Binder mutations against an XRE family transcriptional regulator from Betaproteobacteria

Target sequence: MSPFSHSLHSLRVRHGLRQVELAKLIGYEQSYISALEVGLKGPPTDEFLERVSAAMALTDAEKDGLRTAALASQRKLVIEPDAPPDIYWLLSDLRDEVEHLTPLQVRMIRDVLALRGTMHESREPVRRLKRRTSMEAPM

Starting minibinder: SREIQKKFNKFILIIFEILAKEDVTKEELKKLKKKIKKVKKEIYKYYKKAKKKAEEEGYYYYYYLKESYKIMYEELEEHMDLVEEKIEELE

All structures and outcomes here were predicted by computation, and none was measured in an experiment.

1. Following Glu74Tyr/Glu75Asn, the binder was predicted to bind far more tightly than the starting design. Both positions lay in its third helix. Glu75 had hydrogen-bonded to target Gln19 and Ser34 but sat near the negative charge of target Glu37. Asn75 bonded to both the side chain and backbone of Ser34 and stayed against target Val38, while Tyr74 kept the packing on target His9 without the old hydrogen bond. Relief of charge repulsion was a plausible cause, though neither mutation was tested alone. This design became the current lead.

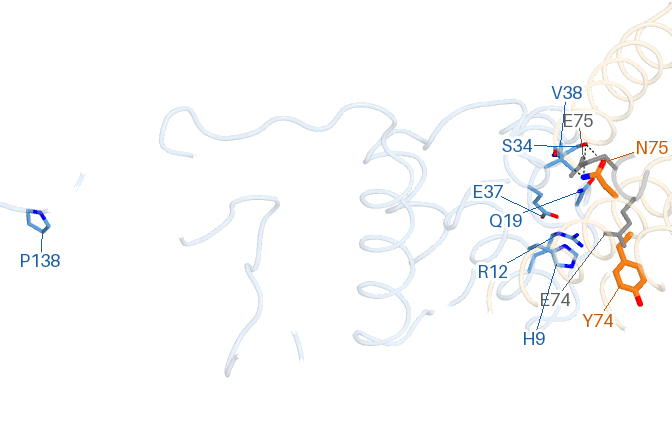
Glu74Tyr/Glu75Asn near target His9, Gln19, Ser34, Glu37 and Val38, with old side chains in gray, new ones in orange and target residues in blue. Only one of the repeated predictions is pictured each time, with dashes for its possible hydrogen bonds; the text counts only contacts that most of the models share.

2. Phe8Pro appeared to impair predicted binding severely. In the binder's first helix, Phe8 had rested against target Val38, whereas proline made no lasting contact. Binder Ile12 picked up contacts with target Val38 and Leu40, apparently without compensating. Proline also lacks the backbone NH that a helix needs, so both lost packing and helix strain may have contributed.

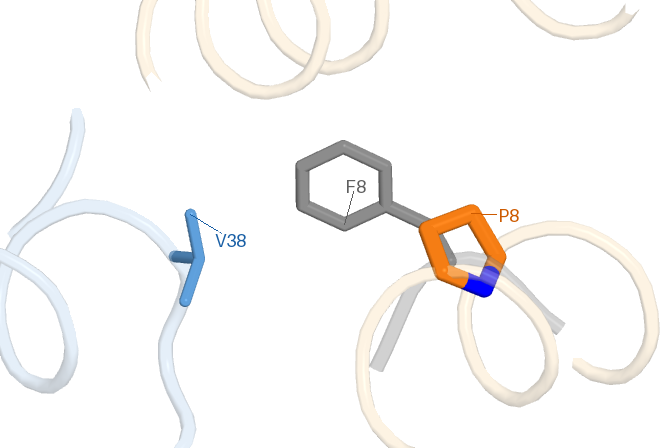
Phe8Pro beside target Val38.

3. For Arg2Lys, the predicted effect on binding was about neutral. Arg2, at the start of the binder's first helix, had formed a salt bridge with target Glu99. Lysine kept the charge but found no steady partner, suggesting that this bridge contributed little. The current lead kept its arginine.

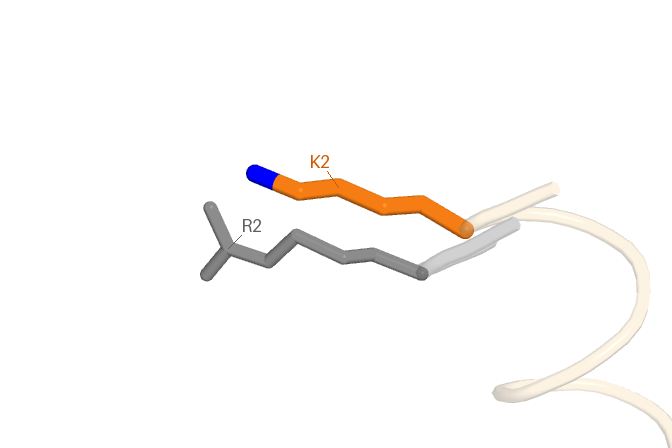
Arg2Lys, with the old binder laid onto the new pose and no target residue near enough to draw.

4. With Tyr61Met/Ser68Thr, modelled binding stayed about level with the current lead. Both third-helix replacements took over the existing roles: Met61 lay against target Pro103, and Thr68 touched target Met1 and hydrogen-bonded to target His6. Threonine retains serine's hydroxyl and methionine offers a nonpolar surface, which probably explained the tolerance. Neither mutation was carried forward.

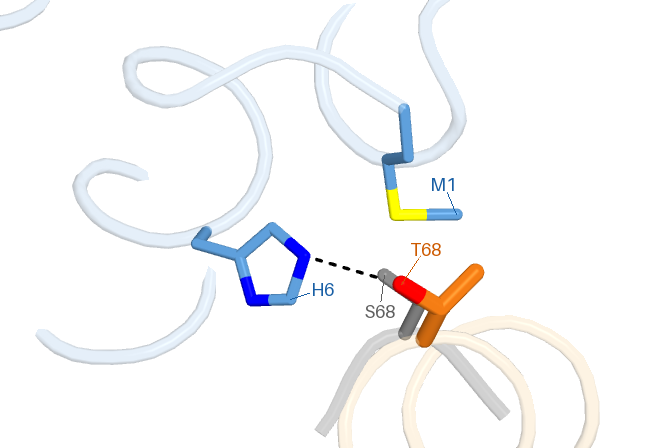
Ser68Thr with target Met1 and His6.

5. Following Glu78Trp, the binder was expected to bind far less tightly. Glu78, in its third helix, had formed a salt bridge with target Arg12, hydrogen-bonded to the backbone of target Gln19, and nestled against target Arg18 and Gln19. The tryptophan design could not be placed reliably on the target, so its contacts were unknown. A bulky, uncharged ring was presumably a poor substitute for a carboxylate at this positively charged site.

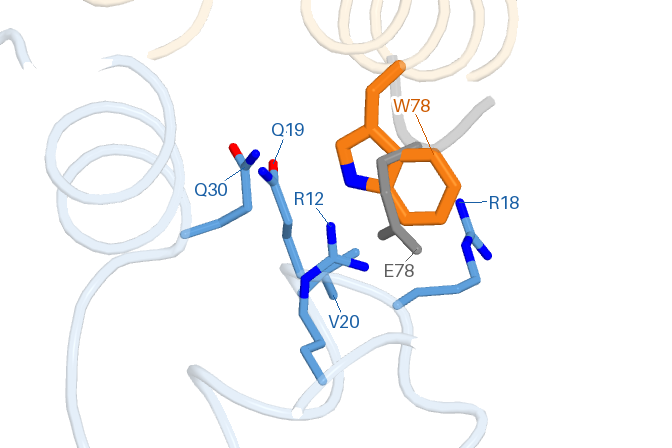
Glu78Trp with target Arg12, Arg18, Gln19, Val20 and Gln30.

6. Tyr60Gln/Asn75His appeared to weaken computed binding greatly. At the start of the binder's third helix, Tyr60 had only grazed target Val106, and Gln60 only grazed target Arg110. His75 hydrogen-bonded to target Gln19 and Ser34 but lacked asparagine's bond to the Ser34 backbone, and binder His79 switched from Ser34 to target Gln30. The rearrangement around position 75 looked the likelier cause, although this pair alone could not establish that.

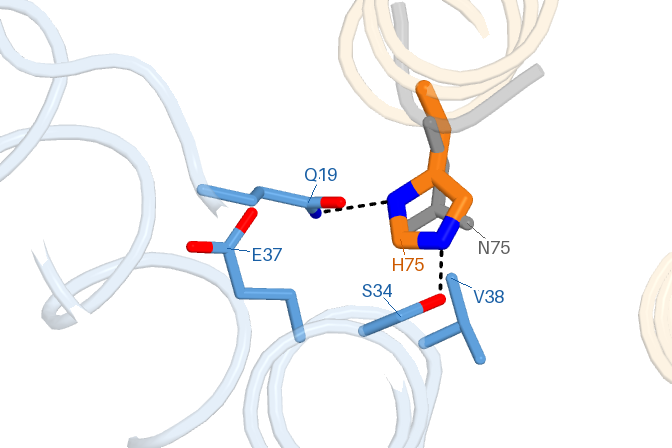
Asn75His with target Gln19, Ser34, Glu37 and Val38.

7. The predicted effect of Gln5Ile/Glu78Val was strongly unfavorable. In the binder's first helix, Ile5 could not replace glutamine's hydrogen bond to the backbone of target Val38. Val78 merely brushed target Gln19 and Gln30, with no bridge to target Arg12. Binder Asn75 also lost its bond to the backbone of target Ser34. Both mutations removed polar contacts, so the cost could not be assigned to either.

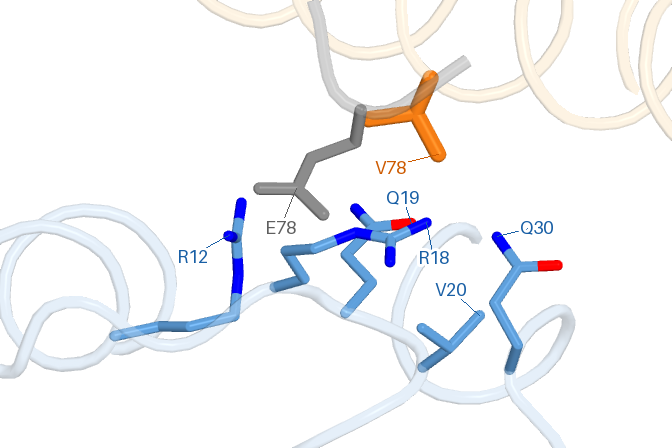
Glu78Val among target Arg12, Arg18, Gln19, Val20 and Gln30.

8. With Leu13Glu/Leu82Glu, predicted binding deteriorated relative to the current lead. Glu13, in the first helix, still lay against target Leu40, while Glu82, in the third, kept target Gln30 but lost target Val20. Target Arg18 changed its salt-bridge partner from binder Glu85 to binder Glu78. Placing charges where leucines had met nonpolar side chains probably hurt at one or both sites.

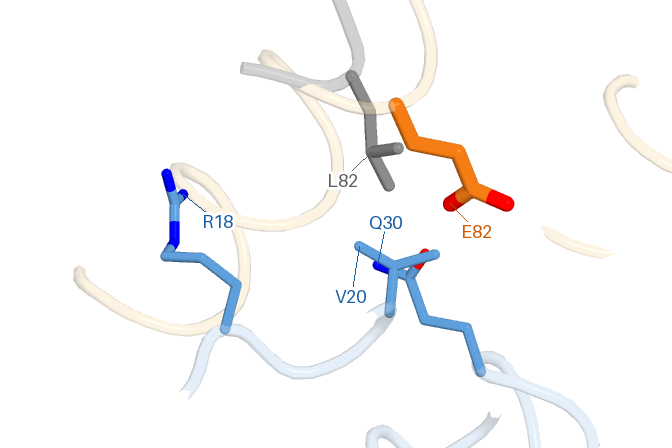
Leu82Glu near target Arg18, Val20 and Gln30.

9. Following Asn75His alone, the binder was predicted to hold the target far less tightly. No dependable bound arrangement emerged to compare with asparagine's hydrogen bonds to target Ser34. Histidine was thus enough to cause a loss like that in design 6, perhaps because its larger ring could not reproduce the short amide's bonding geometry.

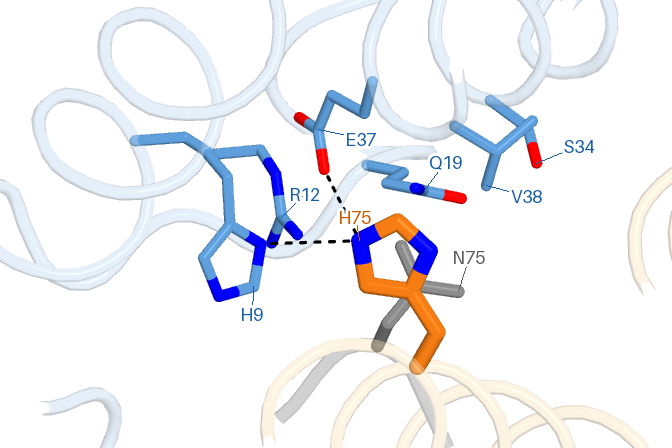
Asn75His with target His9, Arg12, Gln19, Ser34, Glu37 and Val38.

10. Tyr60Trp appeared to have essentially no effect on predicted binding. The binder exchanged a glancing contact with target Val106 for an equally light one with target Pro103. Neither aromatic ring seemed to contribute much here, and the current lead stayed as it was.

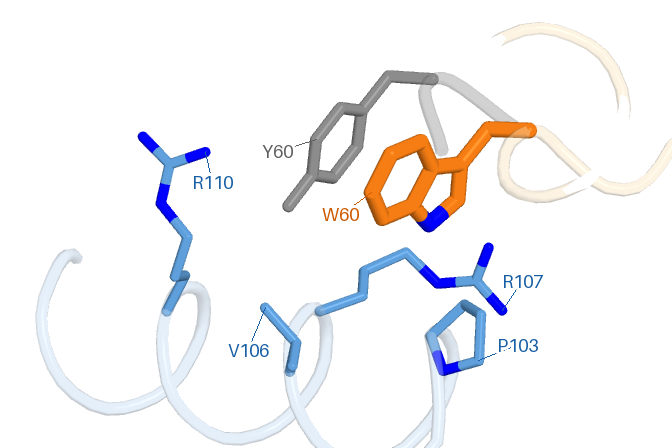
Tyr60Trp near target Pro103, Val106, Arg107 and Arg110.

11. For Tyr60Glu, the computed effect on binding was favorable. Where tyrosine had hardly reached target Val106, glutamate formed a salt bridge with target Arg110. Binder Tyr59 also gained packing against target Leu104, and binder Tyr64 against target His6. Charge pairing probably explained why glutamate helped where a larger ring had not. This design became the current lead, adding Glu60 to Tyr74 and Asn75.

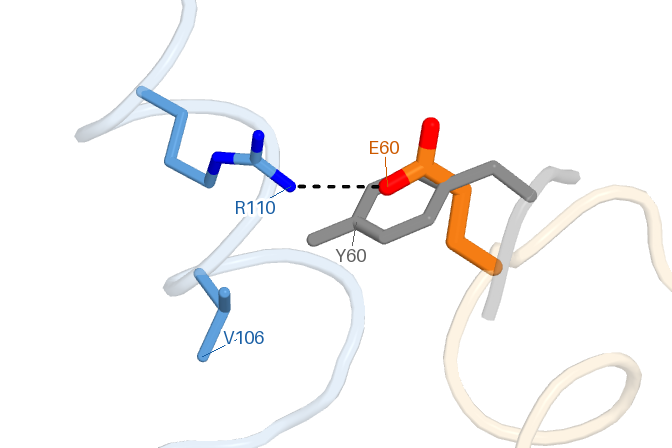
Tyr60Glu with target Val106 and Arg110.

12. With Tyr59Trp/Glu78Tyr, modelled binding fell far below that of the current lead. In the loop before the binder's third helix, Trp59 preserved tyrosine's contacts with target Pro103, Leu104 and Arg107. Tyr78 settled against target Val20 and Gln30, giving up the bonds to target Arg12 and the Gln19 backbone. Binder Tyr74 also lost target His9, and binder Asn75 its bond to the target Ser34 backbone. Position 78 was the likelier source of the loss, though Trp59 was never tested separately.

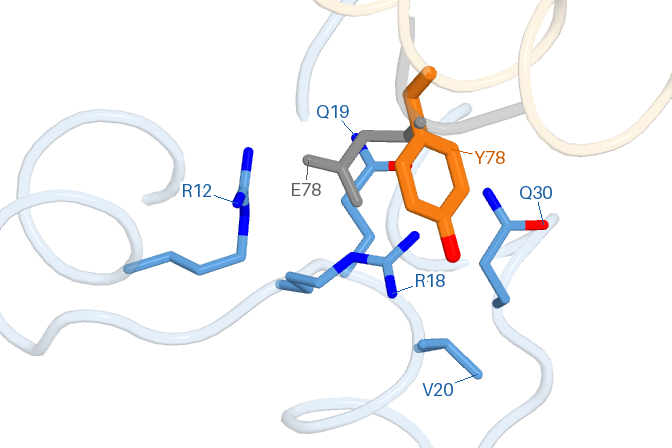
Glu78Tyr among target Arg12, Arg18, Gln19, Val20 and Gln30.

13. Following Ile71Tyr, the binder was expected to bind much more weakly. Ile71, midway along its third helix, had fitted among target Met1, His6, His9 and Glu37. Tyrosine added a hydrogen bond to His6 but lost Glu37. Farther away, binder Gln5 lost its bond to target Val38, and binder Tyr59 lost target Leu104 and Arg107, suggesting that the larger side chain had shifted the binder's seating.

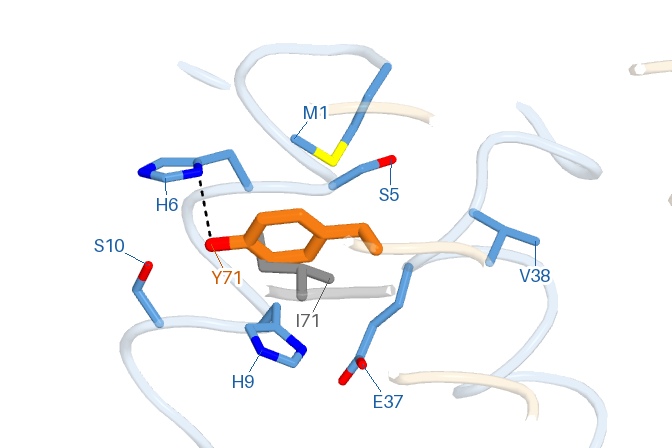
Ile71Tyr with target Met1, Ser5, His6, His9 and Glu37.

14. Phe16Lys appeared to impair predicted binding. From the binder's first helix, Phe16 had covered target Ser31, Ser34 and Ala35, whereas lysine reached only Ser31. Binder Asn75 lost its packing on Ser34, and binder His79 its hydrogen bond to that residue. The flat ring may have both covered these small residues and supported the neighboring polar contacts better than a flexible, charged chain could.

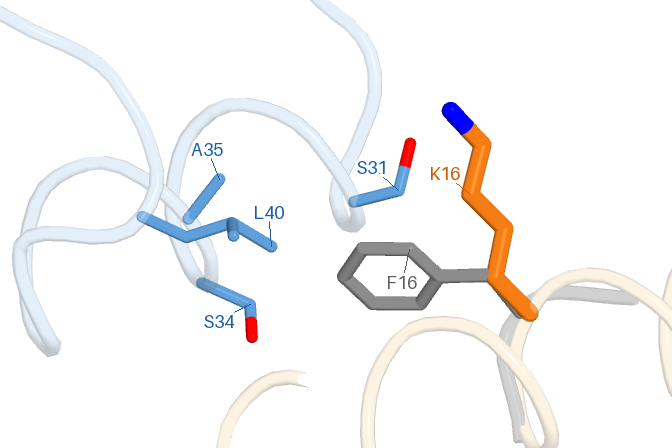
Phe16Lys beside target Ser31, Ser34, Ala35 and Leu40.

15. The modelled effect of Asn75Val/Glu78Lys on binding was strongly unfavorable. The binder's placement was too uncertain for contacts to explain the result. On chemical grounds, valine could not supply asparagine's side-chain hydrogen bonds to target Ser34, and lysine would bring a positive charge toward target Arg12 and Arg18. Either could have been costly.

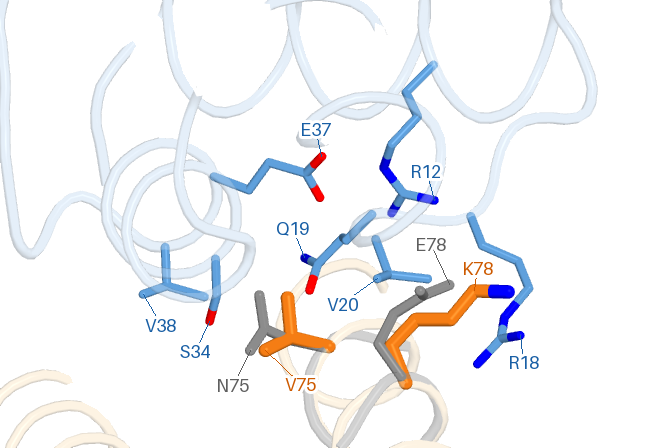
Asn75Val/Glu78Lys laid onto the earlier design's pose, with target Arg12, Arg18, Gln19, Ser34 and Val38.

16. With Ile71Trp, predicted binding deteriorated sharply relative to the current lead. Tryptophan still touched target Met1, His6 and His9 but lost target Glu37, and binder Gln5 and Tyr59 shed the same contacts as in design 13. The similar behavior of both large aromatics supported the inference that this site had limited room.

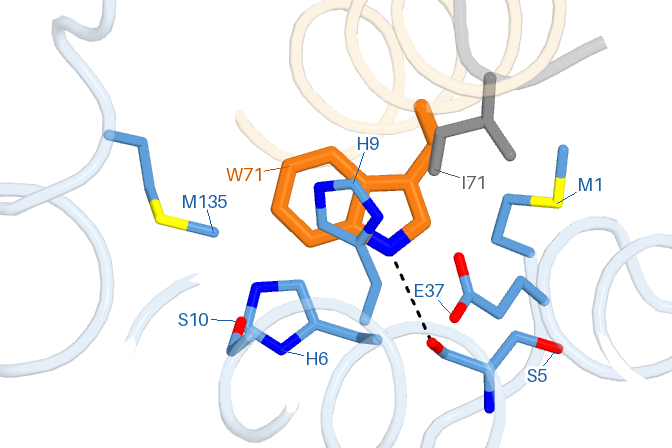
Ile71Trp with target Met1, Ser5, His6, His9 and Glu37.

17. Following Asn75Gln/Glu78Tyr, the binder was predicted to bind far less tightly. No trustworthy pose was obtained, so the new contacts could not be read. Glutamine kept the amide that had bonded to target Ser34 but lengthened its reach, while tyrosine removed the charge that had paired with target Arg12. Since Tyr78 had also featured in the large loss of design 12, the effect of Gln75 itself remained open.

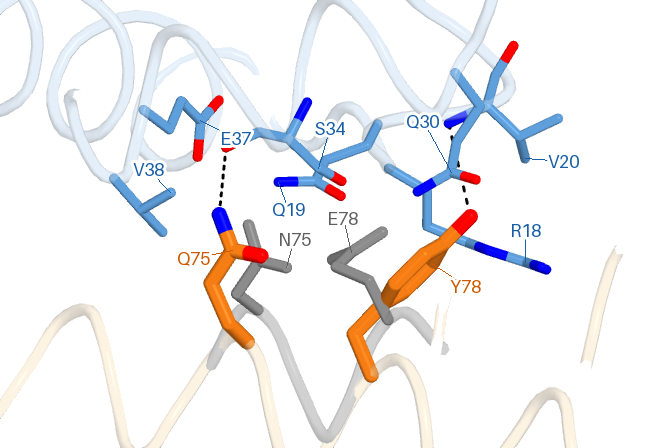
Asn75Gln/Glu78Tyr with target Arg18, Gln19, Val20, Gln30, Ser34 and Val38.

The best design overall was design 11, which carried Tyr60Glu/Glu74Tyr/Glu75Asn. It had a confidently modelled interface and was predicted to bind far better than the start.

Final sequence: SREIQKKFNKFILIIFEILAKEDVTKEELKKLKKKIKKVKKEIYKYYKKAKKKAEEEGYEYYYYLKESYKIMYYNLEEHMDLVEEKIEELE

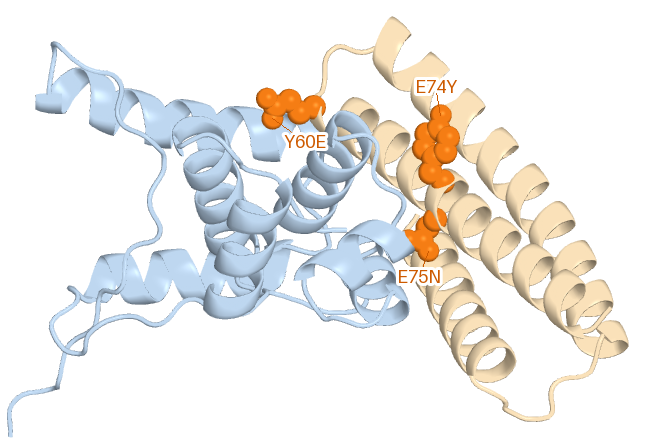
The whole final complex, with the target in pale blue, the binder in pale orange and side chains that differ from the start as orange spheres.

Along the binder's third helix, the predictions favored matched charges and compact side chains. That meant glutamate at 78 for target Arg12 and the Gln19 backbone, glutamate at 60 for target Arg110, and isoleucine at 71 among target Met1, His6, His9 and Glu37. They also favored a short, neutral asparagine at 75 for target Ser34, together with tyrosine at 74 against target His9, although the tyrosine's own contribution was unresolved.

For packing, the predictions favored phenylalanines at binder positions 8 and 16, facing target Val38 and the patch around target Ser34, and leucines over a pair of glutamates at 13 and 82. Binder positions 2, 61 and 68 tolerated the replacements tried. The changes to avoid, on these predictions, were proline at 8, lysine at 16, large aromatics at 71, histidine at 75 and giving up the carboxylate at 78.